# Designing a nanobody against an Acidithiobacillaceae transcriptional regulator

## The starting design

The starting design was a 122-residue nanobody (VHH) modelled against a transcriptional regulator from Acidithiobacillaceae, possibly a single domain of that protein. All structures and outcomes here were computed, and none was confirmed by experiment.

Target sequence: MNLISYLDEFGNSALAQALGVTPSLISQWKTGRRNISPESAIRIERATAGAVTRAELRPDIFGPLHHEPQDRGAA

Starting nanobody: QVQLVESGGGLVQAGGSLRLSCAASGLTLSDYNLGWFRQAPGKEREFVAAITWAGLLYYADSVKGRFTISRDNSKNTQYLQMNSLKPEDTAVYYCAAGDPDRGNFFRDVDYWGQGTQVTVSS

Here is the predicted structure of the unmutated complex.
């Protein structure tokens, strides 16, 4: 399941609470205003029990093992 | 040795309620993804409800608004409150636990209970 579909069904607040982050950060991830770091991608996958995977969130890093890590300068 | 033991099943009239319990030994439930699955005769086992180790809740569409999963860490037990039961809910209900580090809980359950029968009469 991609992050947008997940959040449309389950809401931003539940994920924010599970991760210990603000709903604003979840919204910024959803809209693409902020990159999802590799560490955050792993945390999202673990918190959602695999409903949203790190490969879905950062295919450039965790995709089918053919990609070099890329980062847009997010923190 | 890990054991998951379900209780609380039985026969109930449509519209009624049951509360299933799943007591764990050999693992600490708060460290695991937890859930319930069910299997009716002649059907594949299907997902019912889950609570992740981080506290996220999932329900199958067929049970949303009627069933509530919860856990009590002090008793090392998870629960499934089933309200407004329908004949279609008749199945063997299985308690499940999964290691959050081993992948997708919905596909890869690590531990199963032996099951408890729920029968809903019309």
């Amino acid at each position: 399941m991609n992050l947008i579909s997940y959040l449309d069904e389950f809401g931003n607040s539940a994920l924010a609470q599970a991760l210990g982050v603000t709903p604003s950060l979840i919204s910024q991830w959803k809209t693409g205003r902020r990159n999802i770091s590799p560490e955050s991608a792993i945390r999202i996958e673990r918190a959602t029990a695999g409903a949203v995977t790190r490969a879905e969130l950062r295919p450039d890093i965790f995709g089918p093992l053919h990609h070099e890590p890329q980062d847009r300068g997010a923190a | 040795q890990v054991q998951l033991v379900e209780s609380g099943g039985g026969l109930v009239q449509a519209g009624g309620s049951l509360r299933l319990s799943c007591a764990a030994s050999g693992l600490t439930l708060s460290d695991y993804n937890l859930g319930w699955f069910r299997q009716a005769p002649g059907k594949e086992r299907e997902f019912v409800a889950a609570i992740t180790w981080a506290g996220l809740l999932y329900y199958a569409d067929s049970v949303k608004g009627r069933f509530t999963i919860s856990r009590d860490n002090s008793k090392n037990t998870q629960y499934l409150q089933m309200n407004s039961l329908k004949p279609e809910d008749t199945a063997v209900y299985y308690c499940a636990a999964g290691d959050p580090d081993r992948g997708n809980f919905f596909r890869d359950v690590d531990y199963w209970g032996q099951g408890t029968q729920v029968t809903v009469s019309s």

Residues are numbered sequentially along each chain, without an antibody numbering scheme. The nanobody sat on helical target residues (Y6, E9, F10, A14, L15, A18 and R46 to T48) and on the loop from A49 to A51.

In its CDR2, T52 and W53 hydrogen-bonded to the target backbone, while A54, L56 and Y58 lay against largely nonpolar surface. In CDR3, D101 formed a salt bridge with target R46, and F105 and F106 met the target loop. Framework residue K64 paired with target E9, which also lay near the nanobody's like-charged D61.

Each variant was made from, and compared with, the best design up to that point, called the parent sequence.

## L56Y

L56Y in CDR2 ranked lower than the starting design. The leucine had rested on target A14, L15, A18, A47 and T48, and with tyrosine the complex could not be modelled reliably. A rigid ring with a polar tip may fit this mostly aliphatic patch poorly. The change was dropped.

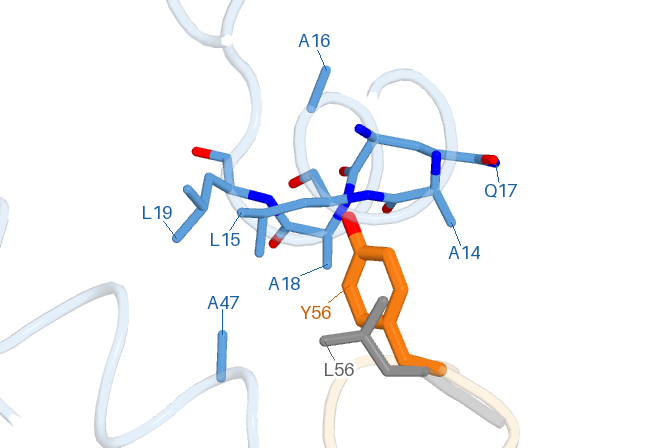
L56Y laid onto the earlier pose near target A14, L15, A18 and A47, with the old side chain gray, the new one orange and target residues blue. Each close-up shows one of several predicted models, with close polar atoms joined by dashes; the discussion ignores those that don't recur across predictions.

## A54R and Y58T

Together, the CDR2 changes A54R and Y58T were predicted to impair binding. The nanobody's A54 had touched target A47, and its Y58 had lain across Y6, F10, T48 and A51, hydrogen-bonding to Y6 and the T48 backbone. No dependable pose emerged for the variant. Either the bulky new charge or the missing ring could have been responsible, and neither change was kept.

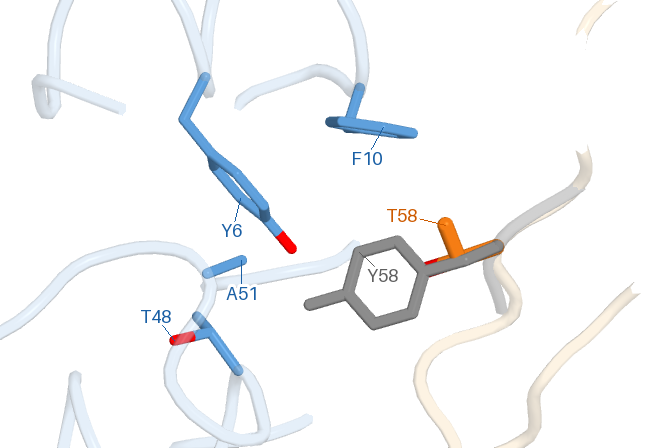
Y58T laid onto the earlier pose, with target Y6, F10, T48 and A51.

## D101L

D101L in CDR3 underperformed in silico. Aspartate had formed a salt bridge with target R46, and the variant's placement was uncertain. Leucine is similar in shape but uncharged, so it probably left the arginine without a suitable partner. D101 stayed.

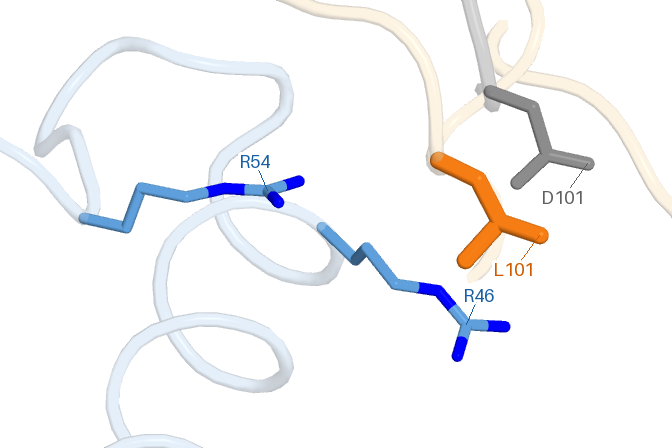
D101L beside the target's R46 and R54.

## T52S

Predicted binding was much stronger with T52S in CDR2. Serine kept the hydrogen bond to the backbone of target A47 and gave up threonine's contact with A49, while the nanobody's N104 gained a contact with target G50. The two side chains differ by one methyl group, and removing it may have let the nanobody settle more comfortably against the loop. This variant became the parent sequence.

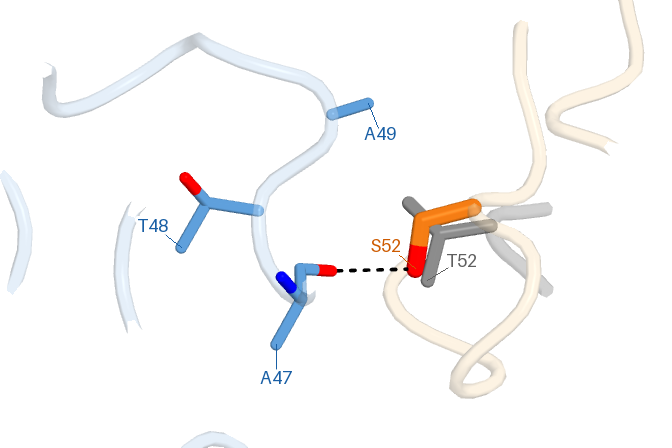
T52S with target A47, T48 and A49.

## S52W and L56F

Combining S52W and L56F in CDR2 ranked far lower than the parent sequence. Serine had bonded to the backbone of target A47, and leucine had covered A14, L15, A18 and T48. The variant had no trustworthy pose. Two aromatic rings may have overfilled this part of the interface, though their separate effects could not be told apart. Both were discarded.

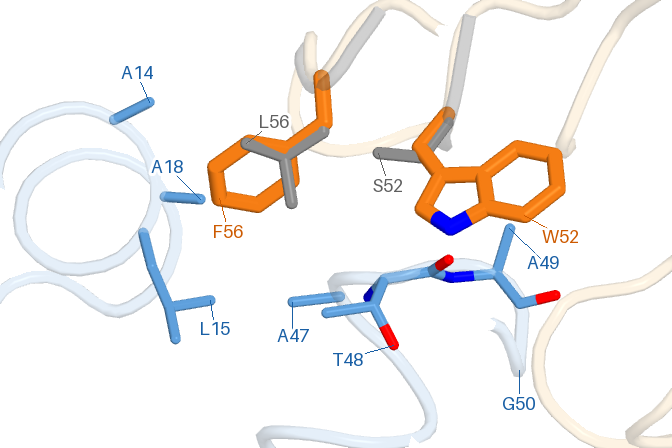
S52W and L56F laid onto the earlier pose, near target A14, L15, A18 and A47 to G50.

## L56R

L56R was predicted to be strongly deleterious. Leucine's contacts with target A14, L15, A18 and T48 gave way to a complex that could not be placed with confidence. Arginine brings a long, charged side chain to a patch with no acidic partner. Like tyrosine, it is larger and more polar than leucine, which may explain both results. L56 was retained.

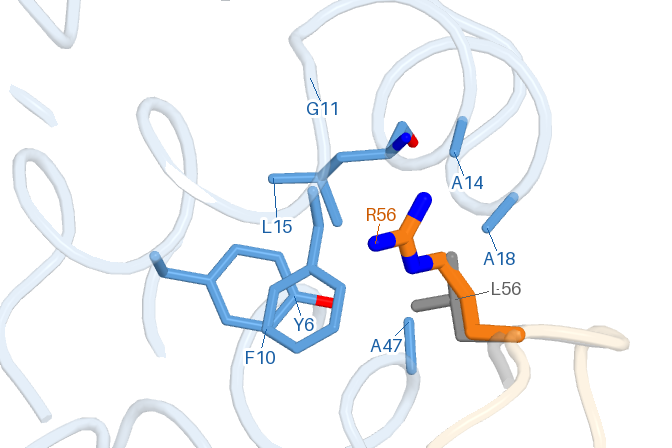
L56R laid onto the earlier pose, with target residues including F10, A14, L15 and A18.

## G103K and F105Y

The CDR3 pair G103K and F105Y underperformed by a wide margin in silico. G103 had only grazed target A49, whereas F105 had leaned on it and shared a backbone-to-backbone hydrogen bond with it. The variant's pose was unreliable. Lysine could have restricted a turn that glycine allowed, or the tyrosine hydroxyl could have been hard to accommodate. Neither change was carried forward.

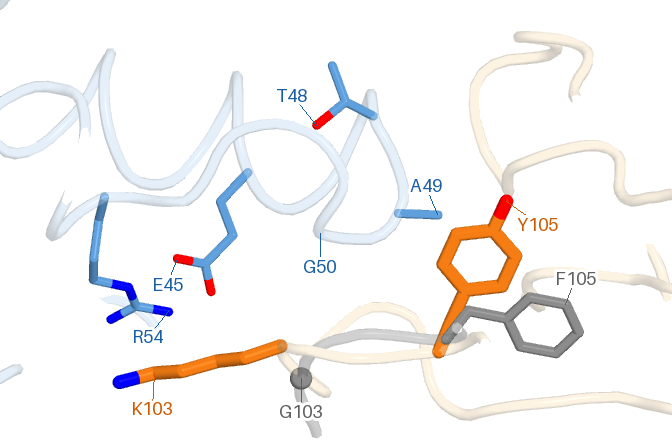
G103K and F105Y near target E45, T48, A49, G50 and R54.

## F105L

With F105L, predicted binding was much weaker. Phenylalanine had met target A49 through both a hydrogen bond and close packing, and leucine yielded no convincing complex. Since leucine is also hydrophobic and has the same backbone groups, the shape of the ring probably mattered, perhaps by holding CDR3 in position. The parent sequence was unchanged.

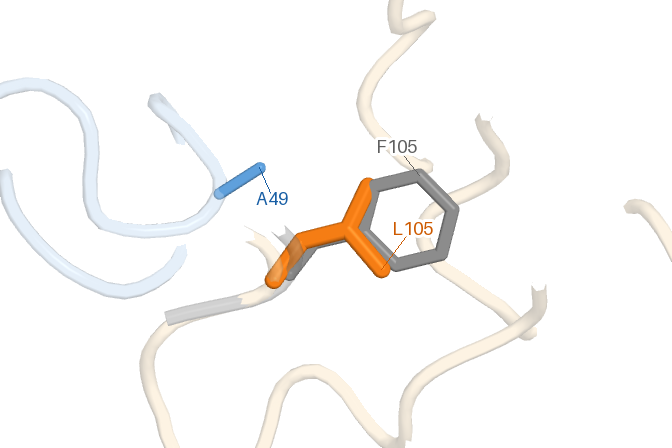
F105L next to target A49.

## W53Y

W53Y in CDR2 was predicted to improve binding. Tryptophan had lain against target R46 and hydrogen-bonded to its backbone, and tyrosine likewise packed against R46 and hydrogen-bonded to it. Aromatic rings often sit well beside arginine, and the smaller ring with its hydroxyl may have offered better geometry. The new parent sequence carried T52S and W53Y.

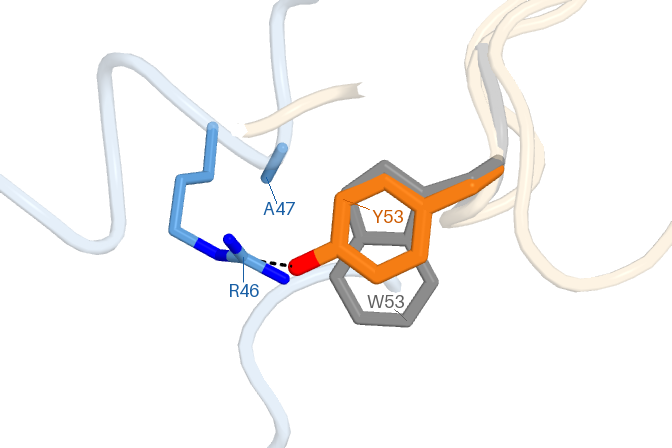
W53Y with target R46 and A47.

## Y53M

Y53M ranked below the parent sequence. Tyrosine's hydrogen bond and packing with target R46 dwindled to a glancing contact, although the nanobody's F105 gained packing against A49. Flexible methionine has neither a flat face nor a hydroxyl, which probably made it a poorer partner for arginine. Y53 stayed.

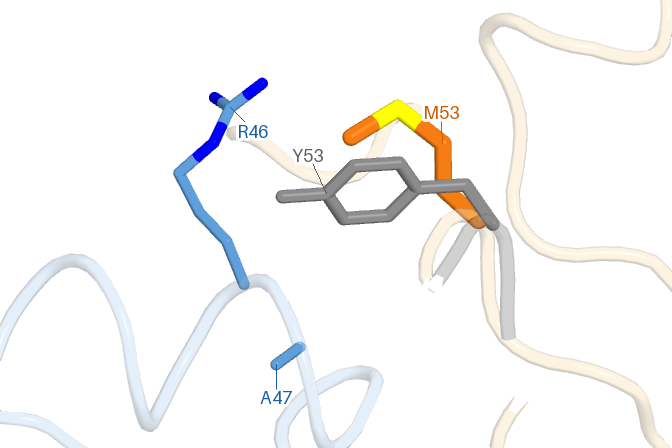
Y53M with target R46 and A47.

## F105Y

On its own, F105Y was predicted to impair binding severely. The backbone hydrogen bond to target A49 disappeared, leaving only a faint contact. The nanobody's Y53 also lost its hydrogen bond to target R46, and F106 came away from target A51. One added hydroxyl thus appeared to shift the fit well beyond its own position, and the change was rejected.

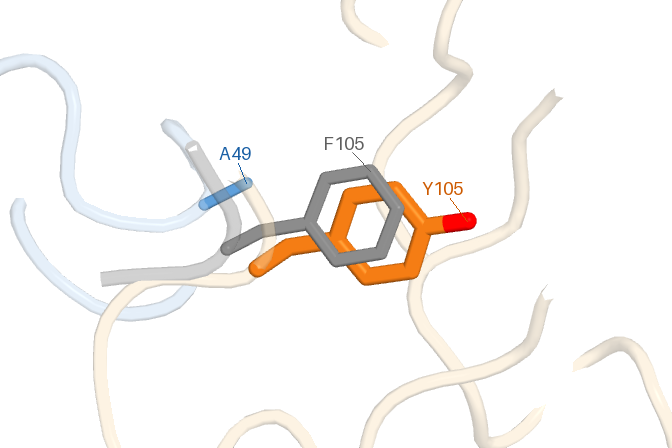
F105Y next to target A49.

## Y58V

Y58V in CDR2 ranked far lower. Tyrosine had spanned target Y6, F10, T48 and A51 and hydrogen-bonded to Y6 and the T48 backbone, but valine reached only A51. Other nanobody residues found new contacts: Y53 met target A47, and L57 lay against F10 and bonded to Y6 through its backbone. These apparently could not replace a long ring with a hydroxyl, so Y58 remained.

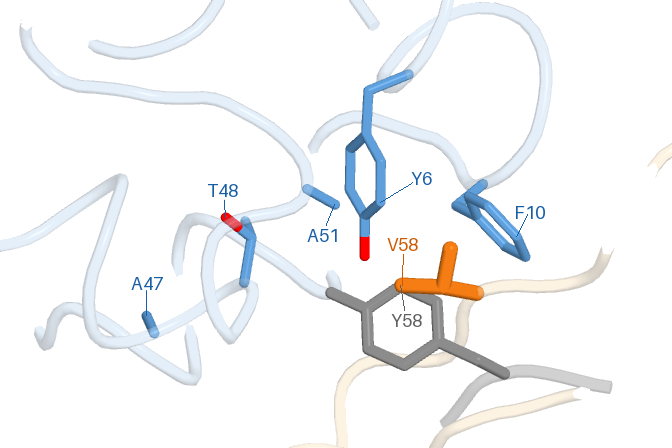
Y58V among target Y6, F10, A47, T48 and A51.

## Y53N and L57F

Predicted binding was weaker when Y53N and L57F were combined in CDR2. Asparagine only brushed target R46, which tyrosine had both leaned on and hydrogen-bonded to. Position 57 was marginally in contact with target F10 before and after. The loss at R46 echoed Y53M and was the likelier cause, but it was not isolated. Both changes were set aside.

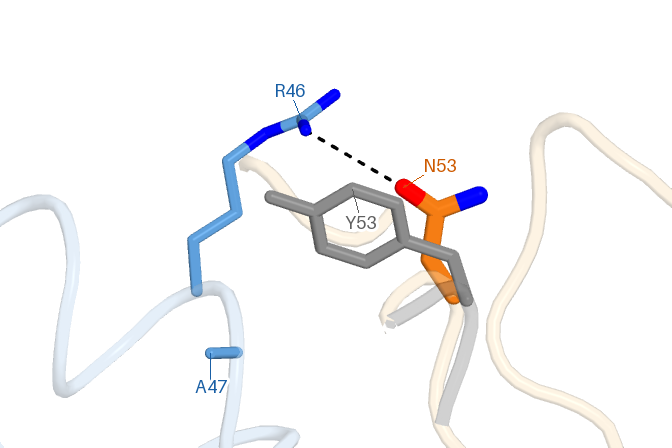
Y53N with target R46 and A47.

## L56F and F105L

Pairing L56F in CDR2 with F105L in CDR3 was predicted to be highly deleterious. L56 had covered target A14, L15, A18, A47 and T48, and F105 had bonded to the A49 backbone. The variant could not be positioned reliably. F105L alone had already done this to an earlier parent sequence, so the result said little about L56F. Neither was adopted.

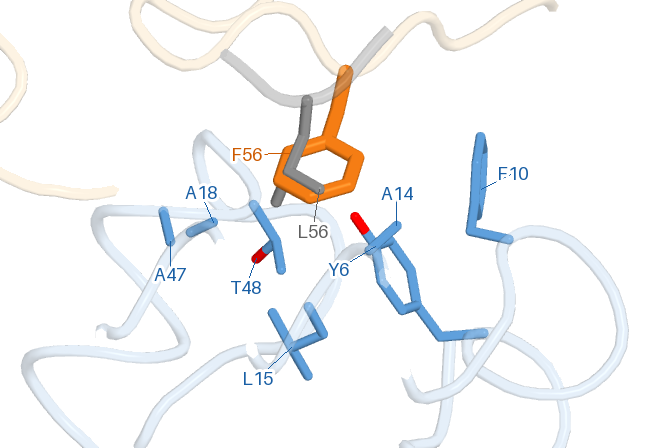
L56F near target residues including A14, L15, A18, A47 and T48.

## R102S

R102S in CDR3 was predicted to be neutral. Neither arginine nor serine made a consistent contact with the target, which may be why removing a large, charged side chain mattered so little. The parent sequence kept R102.

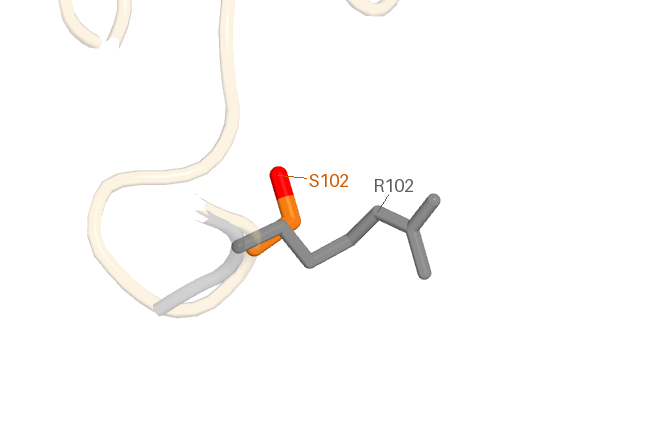
R102S, with no target residue close enough to be drawn.

## L29I and N33H

The CDR1 changes L29I and N33H together outperformed the parent sequence in silico. Position 29 had no lasting target contact with either side chain. At position 33, histidine preserved asparagine's packing against target A49 and added a hydrogen bond to the R46 backbone. That bond was a plausible source of the gain, although an effect of I29 on the shape of CDR1 could not be excluded. Both changes joined the parent sequence.

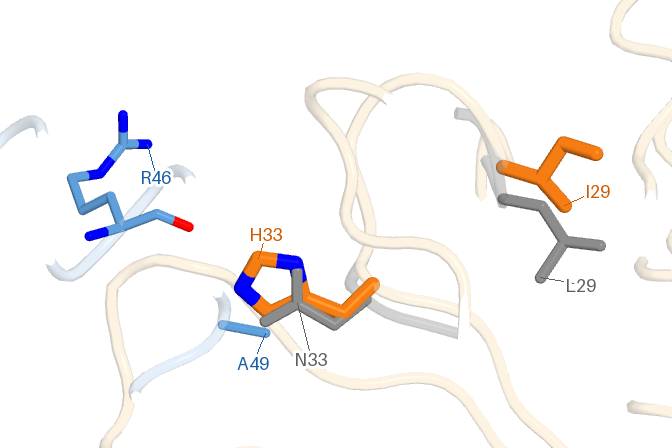
L29I and N33H, with target R46 and A49.

## S52T and Y53W

S52T and Y53W, which restored the starting CDR2, ranked much lower. Threonine kept the hydrogen bond to the backbone of target A47 and also pressed against A47, T48 and A49. Tryptophan scarcely reached R46, losing tyrosine's hydrogen bond and packing. The extra contacts at position 52 may have reflected crowding. The result agreed with the earlier single changes, and S52 and Y53 were kept.

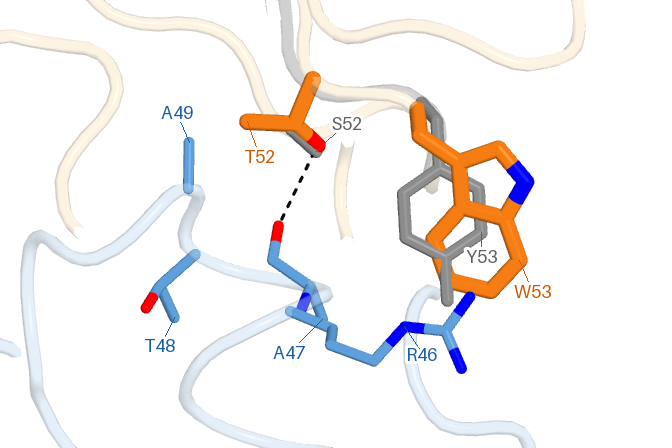
S52T and Y53W along target R46 to A49.

## F105G

F105G made predicted binding far weaker. Phenylalanine's packing and backbone hydrogen bond at target A49 were reduced to fleeting contacts with A49 and G50. The nanobody's N104 and F106 also lost their hold on target G50 and A51, respectively. As with leucine and tyrosine, the replacement seemed unable to support this stretch of CDR3, and it was dropped.

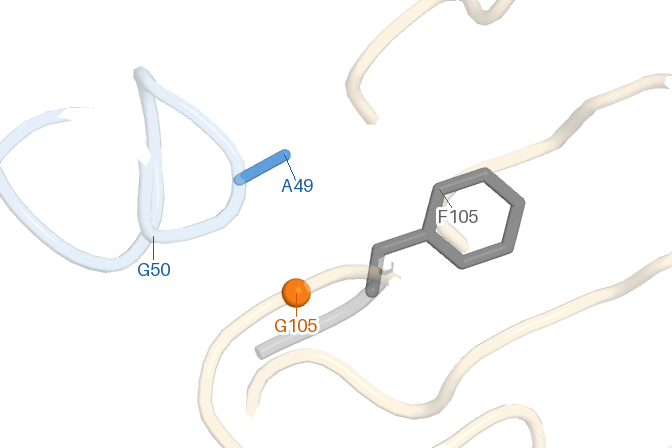
F105G near target A49 and G50.

## D101E and F106W

D101E with F106W in CDR3 was predicted to impair binding greatly. Glutamate kept the salt bridge to target R46. Phenylalanine had rested on target A49 and A51, whereas tryptophan lay on A49 and G50 and hydrogen-bonded to the A49 backbone. The nanobody's N104 lost its packing against G50. The larger ring may have displaced its neighbor, but the contacts did not clearly explain so large a drop or assign it to either change. Neither was kept.

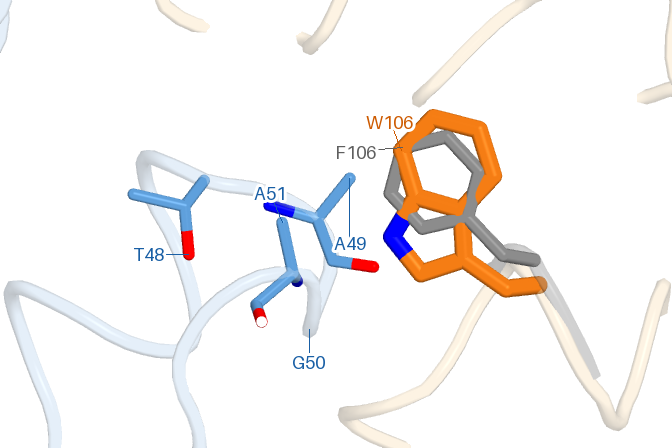
F106W with target T48 to A51, the earlier nanobody laid onto the new pose.

## The final design

The best design carried L29I, N33H, T52S and W53Y. It ranked far higher than the starting design, and its interface was predicted with confidence.

Final nanobody: QVQLVESGGGLVQAGGSLRLSCAASGLTISDYHLGWFRQAPGKEREFVAAISYAGLLYYADSVKGRFTISRDNSKNTQYLQMNSLKPEDTAVYYCAAGDPDRGNFFRDVDYWGQGTQVTVSS

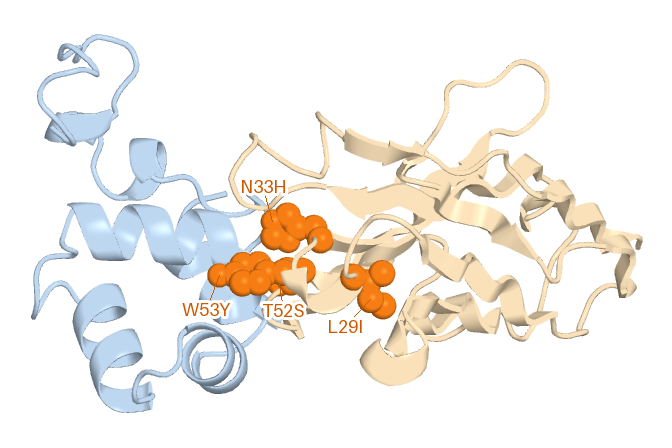
The whole final complex, with the target pale blue, the nanobody pale orange and side chains that differ from the start as orange spheres.

## What the target wants from a binder

The predictions favored a close fit along target R46 to A51, with several hydrogen bonds to its backbone. On the nanobody, that meant a small hydroxyl-bearing serine at position 52, tyrosine at 53 and an acidic residue at 101, the last two both engaging target R46. Histidine at 33 also reached the R46 backbone, though it was only tested together with I29.

Against the target's helices, the predictions favored leucine at nanobody position 56 for the patch around A14, L15 and A18, and tyrosine at 58 for Y6, F10, T48 and A51. Against the loop, they favored phenylalanine at 105 over every alternative tried, flanked by N104 and F106. The nanobody's K64 kept its salt bridge with target E9 but was never varied, and position 102 tolerated serine.

The predictions argued against extra bulk at 52, larger polar side chains at 56, and loss of the tyrosine ring at 53 or 58, the charge at 101 or the phenylalanine at 105.